Designing a minibinder for a Cytophagia nucleotidyltransferase domain protein

The starting design is a 67-residue minibinder that rests its first helix, the following loop and its third strand against a nucleotidyltransferase domain-containing protein from Cytophagia. All structures and binding outcomes here come from computation, not from measurement.

Target: MTDVQAIIELAKDKLVAVYHPLAIYLFGSYAWGEPNKYSDLDFMIIVNDEDELERPESYRGYEALFGLKMATDLLINRKSDFIKRSLHRSTLHYKIYKEGIKLYGDI

Starting design: GPPRKPVRFSVTEENLDDGSAKERSVTVEVPADASPSEIFALLRRWLEEEGVVDDSNTRVRFRIEVQ

Co-folded model of the target and the binder:
Amino acid sequence: MTDVQAIIELAKDKLVAVYHPLAIYLFGSYAWGEPNKYSDLDFMIIVNDEDELERPESYRGYEALFGLKMATDLLINRKSDFIKRSLHRSTLHYKIYKEGIKLYGDI
Amino acid sequence: GPPRKPVRFSVTEENLDDGSAKERSVTVEVPADASPSEIFALLRRWLEEEGVVDDSNTRVRFRIEVQ
Repeated sequence: MTDVQAIIELAKDKLVAVYHPLAIYLFGSYAWGEPNKYSDLDFMIIVNDEDELERPESYRGYEALFGLKMATDLLINRKSDFIKRSLHRSTLHYKIYKEGIKLYGDI
Repeated sequence: GPPRKPVRFSVTEENLDDGSAKERSVTVEVPADASPSEIFALLRRWLEEEGVVDDSNTRVRFRIEVQ
């Protein structure tokens, strides 16, 4: 297991503990590109439509990942919103759904 | 009183449809021995005051710089 993959696994576990999500996807350069030493880890976190989250909804995720050795970007989507947007080929959501790496769960 | 240090909070809100982004920052002085949880509590309060929210189409990034 590479150092980056260990960091990804740790981040995924922390995000699961915070959000109890339906799914988590890794996206961006670490999923479909050529990452470099400045590249962020990009996570899409899919939650239930009815979940109640403090706003901004990404705040608790960033807090939980504080001190991680890599910068992270977090997107939180309700399941219905993610699916609706993923139907349109020009969206980031479409690319995440088609080309992202599923780290956790299923939708 | 006890020594204090500057901490800078930055937030970027990016619209995923058009790529436009809005950046805001503030510098606050905290006790030099402030814990991470105390610093995050200040960030939380600032985000509420600024009205920062995310939704399915907005990427929010936070940055904390201790100087």

The binder's helix lies over target P56, Y59, E63 and F66. Its loop runs past target E57 and S58 toward D81, R85 and H93, and its strand meets target Y62, D73 and L75. Each step makes swaps in the current lead, initially this design, and is compared with it. Swaps always name binder residues, and target residues are marked as such.

1. What does R44M+D54N+N57Q do? R44 hydrogen-bonds to the backbone of target R55, D54 to target E57 and S58, and N57 to target R85. The design ranks far worse. It has no reliable placement on the target, so no single swap can be blamed.

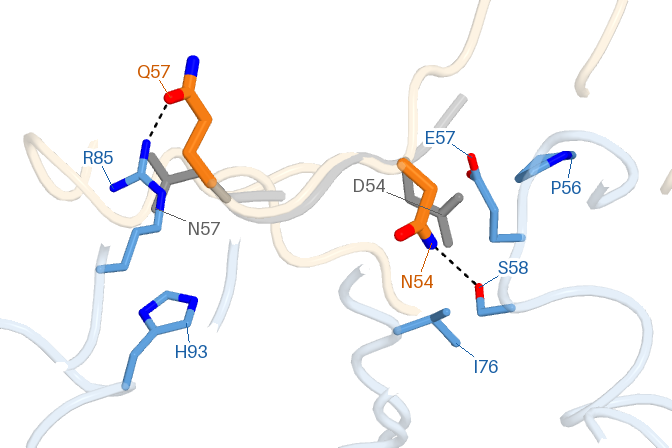
D54N and N57Q near target E57, S58 and R85, with old side chains gray, new ones orange and target residues blue. Only one of the repeated predictions is pictured each time, with dashes for its possible hydrogen bonds; only those that persist from model to model count as bonds in the text.

2. How does R44I+N57E+R61D fare? R44 lies against target Y59, N57 meets target R85, and R61 forms salt bridges with target D40 and D73. The swaps are predicted to impair binding severely, leaving the pose uncertain. Placing an acid opposite two acids may contribute.

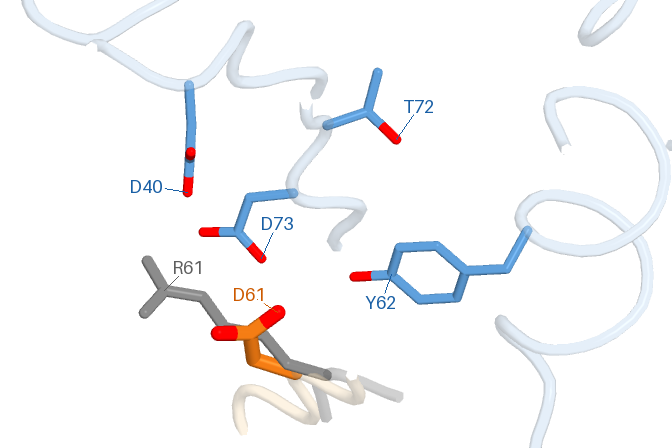
R61D beside target D40 and D73.

3. What follows from D17K+F40R+S56G? D17 grazes target R85, F40 covers target Y59, E63 and F66, and S56 hydrogen-bonds to target D81. The predicted effect is strongly negative. No dependable pose emerges, and the extra positive charge and more flexible loop are both possible causes.

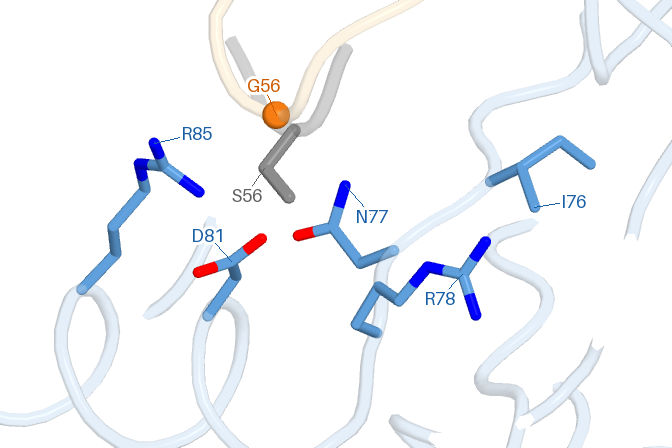
S56G near target N77, D81 and R85.

4. What about L47Y+N57E+F62W? L47 and F62 both sit against target P56 and Y59, while N57 bonds to target R85. The modelled interaction gets weaker. E57 makes a salt bridge with target R85, but Y47 loses target Y59 and W62 loses target P56. The larger rings may fit this patch poorly.

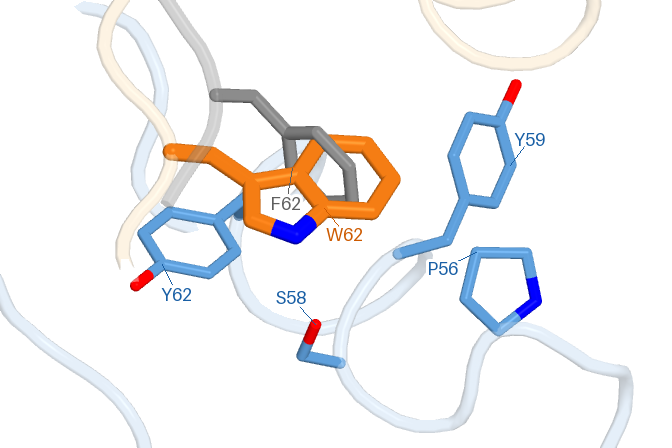
F62W among target P56, Y59 and Y62.

5. Where does F40Y+L47M+D54Y lead? F40 and L47 share target Y59, and D54 bonds to the backbone of target E57 and S58. This is expected to hurt badly. The model cannot place the binder with confidence, though losing the aspartate's hydrogen bonds is a plausible factor.

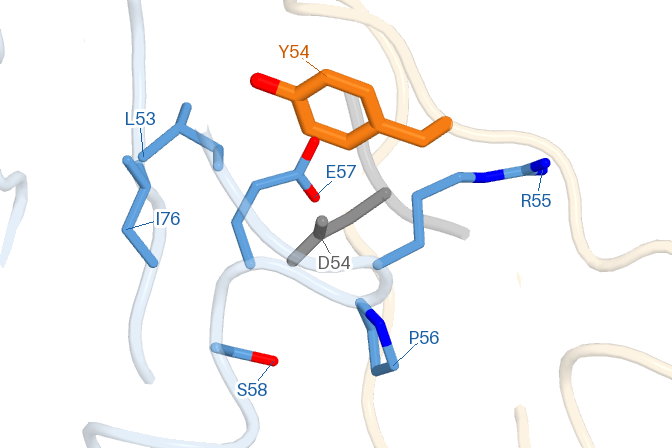
D54Y near target P56, E57 and S58.

6. What comes of F40L+L43M+R44G? All three helix residues touch target Y59, and R44 also bonds to the backbone of target R55. The design ranks better and becomes the current lead. L40 keeps the backbone hydrogen bond to target Y59 and lies against Y62, E63 and F66. M43 stays on target Y59, which G44 only brushes. Less bulk may let the helix settle, but the swaps share the credit.

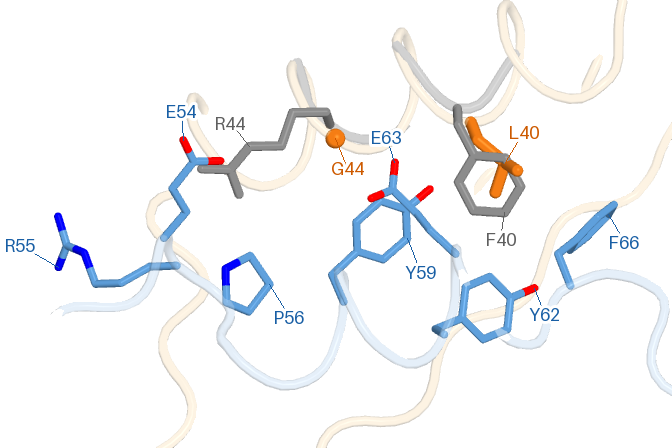
F40L and R44G near target R55, Y59, Y62, E63 and F66.

7. What does D54W do alone? The aspartate bonds to the backbone of target E57 and S58 and to the S58 side chain. The modelled interaction gets much weaker. Tryptophan instead contacts target L53, E57, I76 and N77, bonding to the I76 backbone. This apparently cannot replace a carboxylate, which is well suited to accepting hydrogen bonds at the start of a helix.

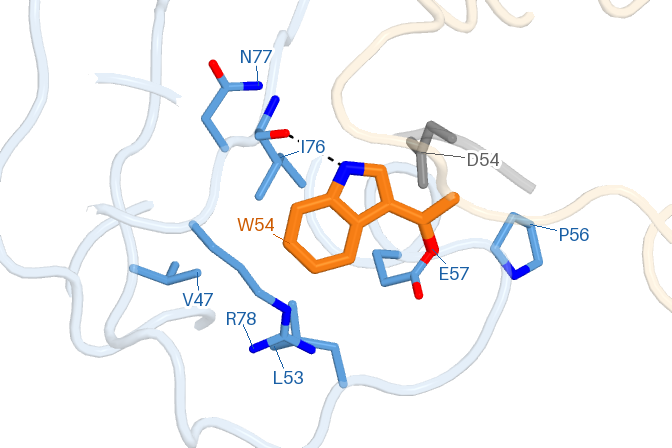
D54W among target L53, E57, I76 and N77.

8. How does D17E+M43F+F62L compare? D17 grazes target R85, M43 rests on target Y59, and F62 contacts target P56, S58, Y59 and Y62. It ranks far worse. E17 gains a salt bridge with target R85, but F43 scarcely reaches target Y59 and L62 loses target P56 and S58. Poorer packing probably outweighs the charge pair.

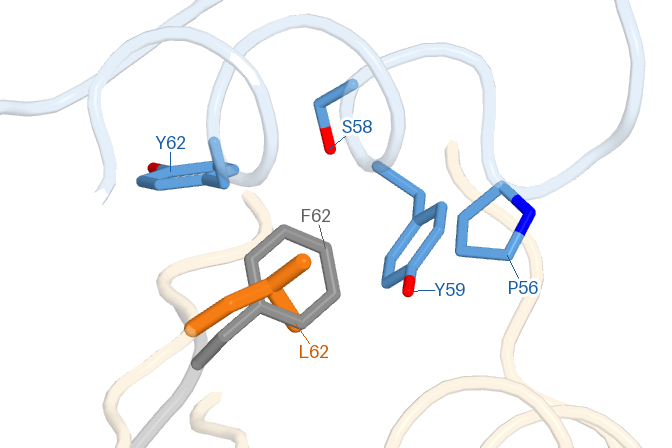
F62L beside target P56, S58, Y59 and Y62.

9. And G44L+V53Y+F62N? G44 skims target Y59, V53 leans on target R55, and F62 nestles by target Y59 and Y62. The predicted effect is sharply negative, with no trustworthy pose. A small polar residue at 62 may suit those aromatic neighbours badly, though the added bulk elsewhere could also matter.

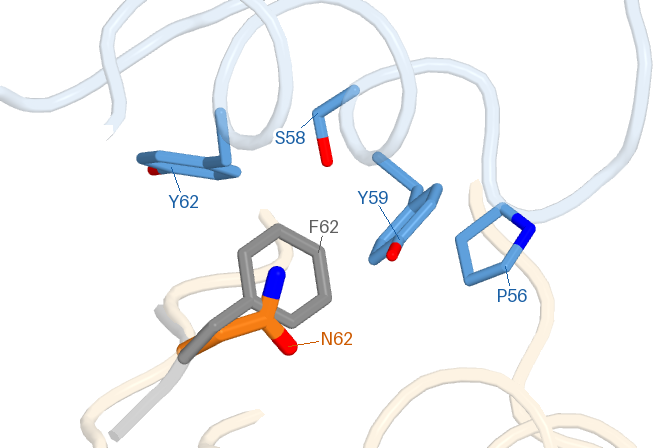
F62N near target P56, Y59 and Y62.

10. What happens with D17N+M43F+R59L? D17 is just within reach of target R85, M43 touches target Y59, and R59 lies along target L75 and pairs with D73. The set is expected to hurt. F43 contacts target Y59 and Y62, but N17 has no lasting partner and L59 only skims the target's strand. The lost salt bridge may be part of the cost.

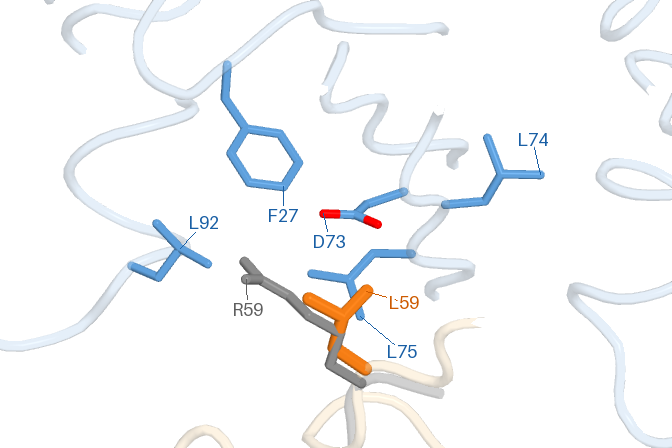
R59L near target D73, L74 and L75.

11. What is the effect of R63N? This strand arginine makes only glancing contact with target Y62. The swap is predicted to improve binding and joins the current lead. Asparagine touches that tyrosine just as lightly, so the contacts do not explain the gain.

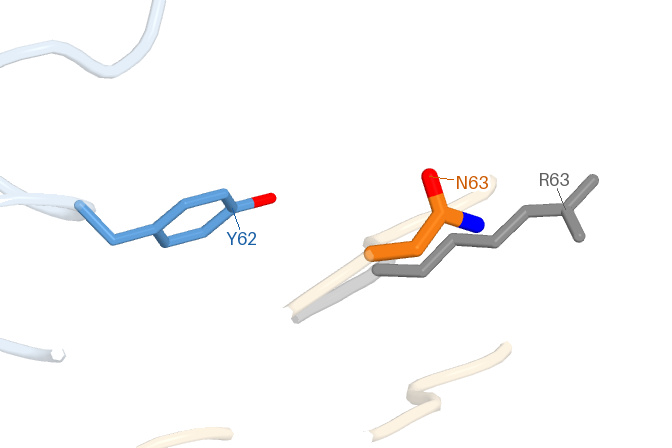
R63N beside target Y62.

12. How does D55I turn out? The loop aspartate only brushes target N77. The design ranks much worse. Isoleucine contacts target E57, I76, N77 and R78, while binder L40 loses its packing against target Y62 and E63. The new loop contacts may pull the binder out of position.

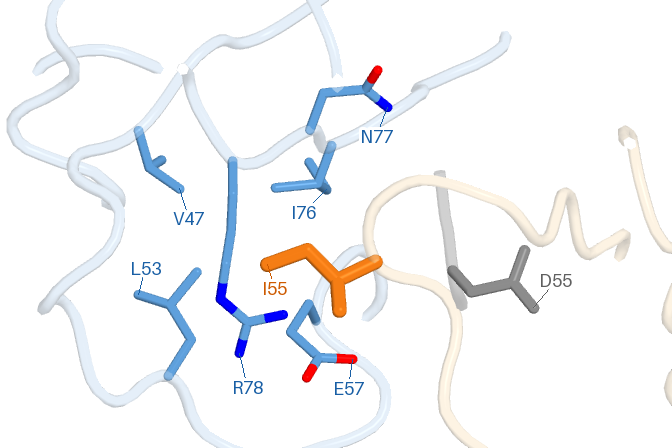
D55I among target E57, I76, N77 and R78.

13. What does K5R bring? This lysine in the first strand has no persistent target contact. The predicted effect is about neutral, and the swap is not kept. Arginine also stays clear of the target and carries the same charge, which likely explains the tie.

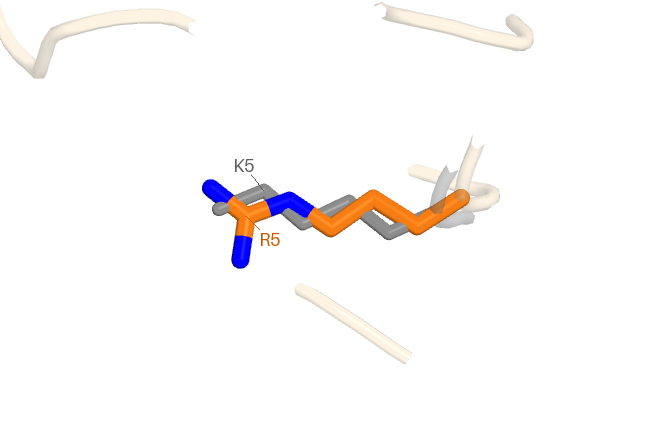
K5R, with no target residue close enough to draw.

14. What results from S56P+V60L+V66I? S56 hydrogen-bonds to target D81 and H93, V60 grazes target S58, D73 and L74, and V66 has no stable contact. The modelled interaction gets stronger, and all three enter the current lead. Binder P56 rests against target D81 and R85 and keeps the backbone bond to H93. L60 barely meets the target, and I66 remains away from it. Proline may stiffen the loop usefully, but its effect is not isolated.

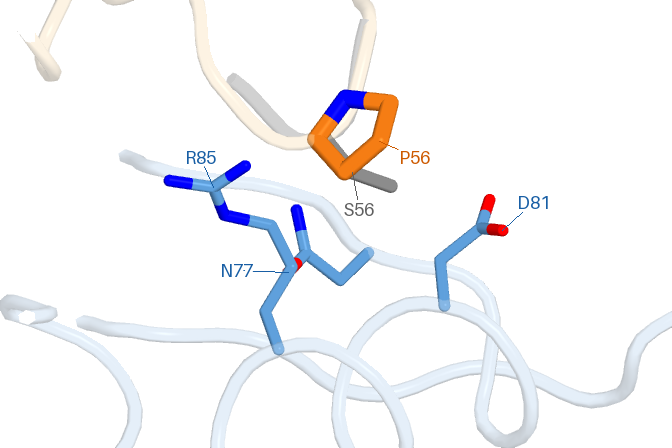
S56P near target N77, D81 and R85.

15. How does L47I perform? The helix leucine spans target P56 and Y59. The swap is predicted to impair binding. Isoleucine keeps only target P56, and binder V52 loses its contact with that proline. Branching nearer the backbone probably gives the wrong shape to reach the tyrosine.

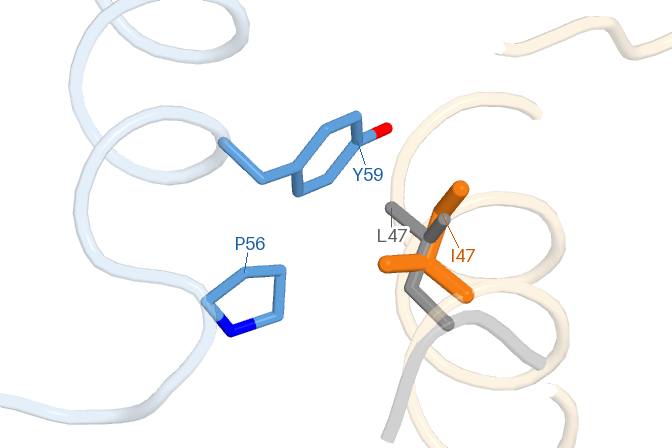
L47I beside target P56 and Y59.

16. What about L47A? Again the starting point is leucine against target P56 and Y59. This ranks worse. Alanine retains target P56 but loses Y59, as isoleucine and tyrosine do here, which suggests that touching both is what matters.

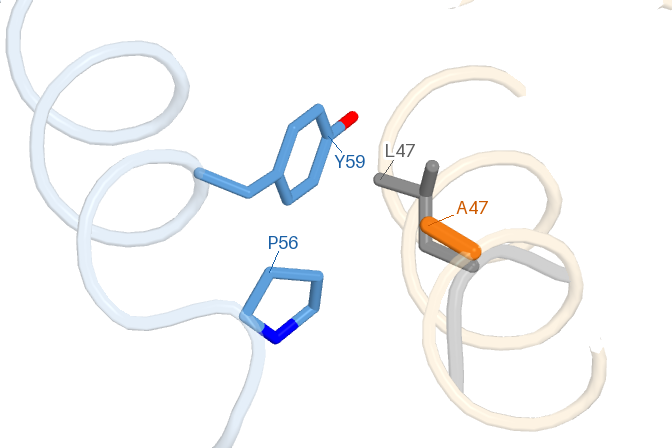
L47A beside target P56 and Y59.

17. What does N57V change? In the current lead, N57 only lightly touches target R85. The design ranks about the same, and the swap is not kept. Valine packs against that arginine, but the contact seems to add little.

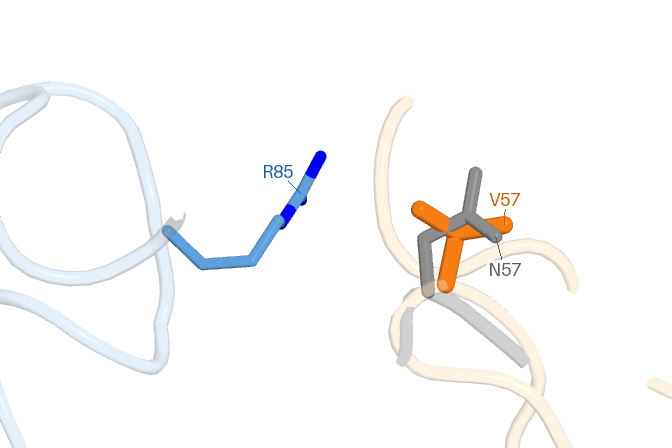
N57V beside target R85.

The best design comes from step 14 and carries F40L+L43M+R44G+S56P+V60L+R63N+V66I. It ranks far better than the start, and its predicted interface is confident.

Final design: GPPRKPVRFSVTEENLDDGSAKERSVTVEVPADASPSEILALMGRWLEEEGVVDDPNTRLRFNIEIQ

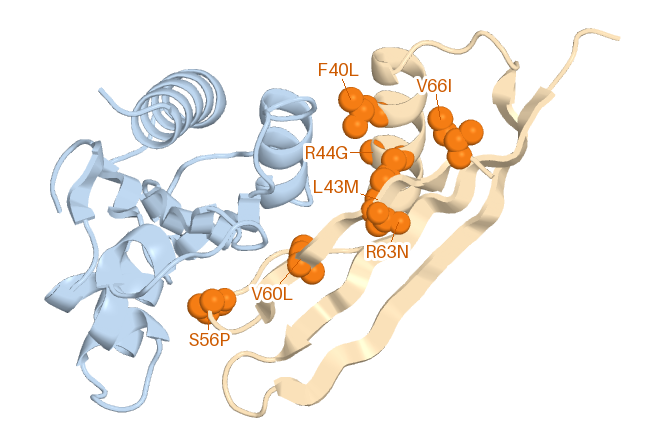
The final complex, with the target pale blue, the binder pale orange and side chains that differ from the start as orange spheres.

The predictions favor well-fitted nonpolar side chains around target P56, Y59, Y62 and F66. Leucine at binder 47 has direct support. Phenylalanine at 62, and the combination of leucine at 40, methionine at 43 and glycine at 44, are supported by grouped swaps only.

They also favor aspartate at binder 54 to hydrogen-bond with target E57 and S58, and arginines at 59 and 61 facing target L75 and D73. Proline at binder 56 appears to suit target D81 and R85, and asparagine is preferred to arginine at 63 for reasons that remain unclear.

The modelled results argue against bulky hydrophobic residues at binder 54 and 55, against losing the contact between binder 47 and target Y59, and, less certainly, against an acid facing target D73. A new salt bridge to target R85 is not expected to make up for poorer packing in the central patch.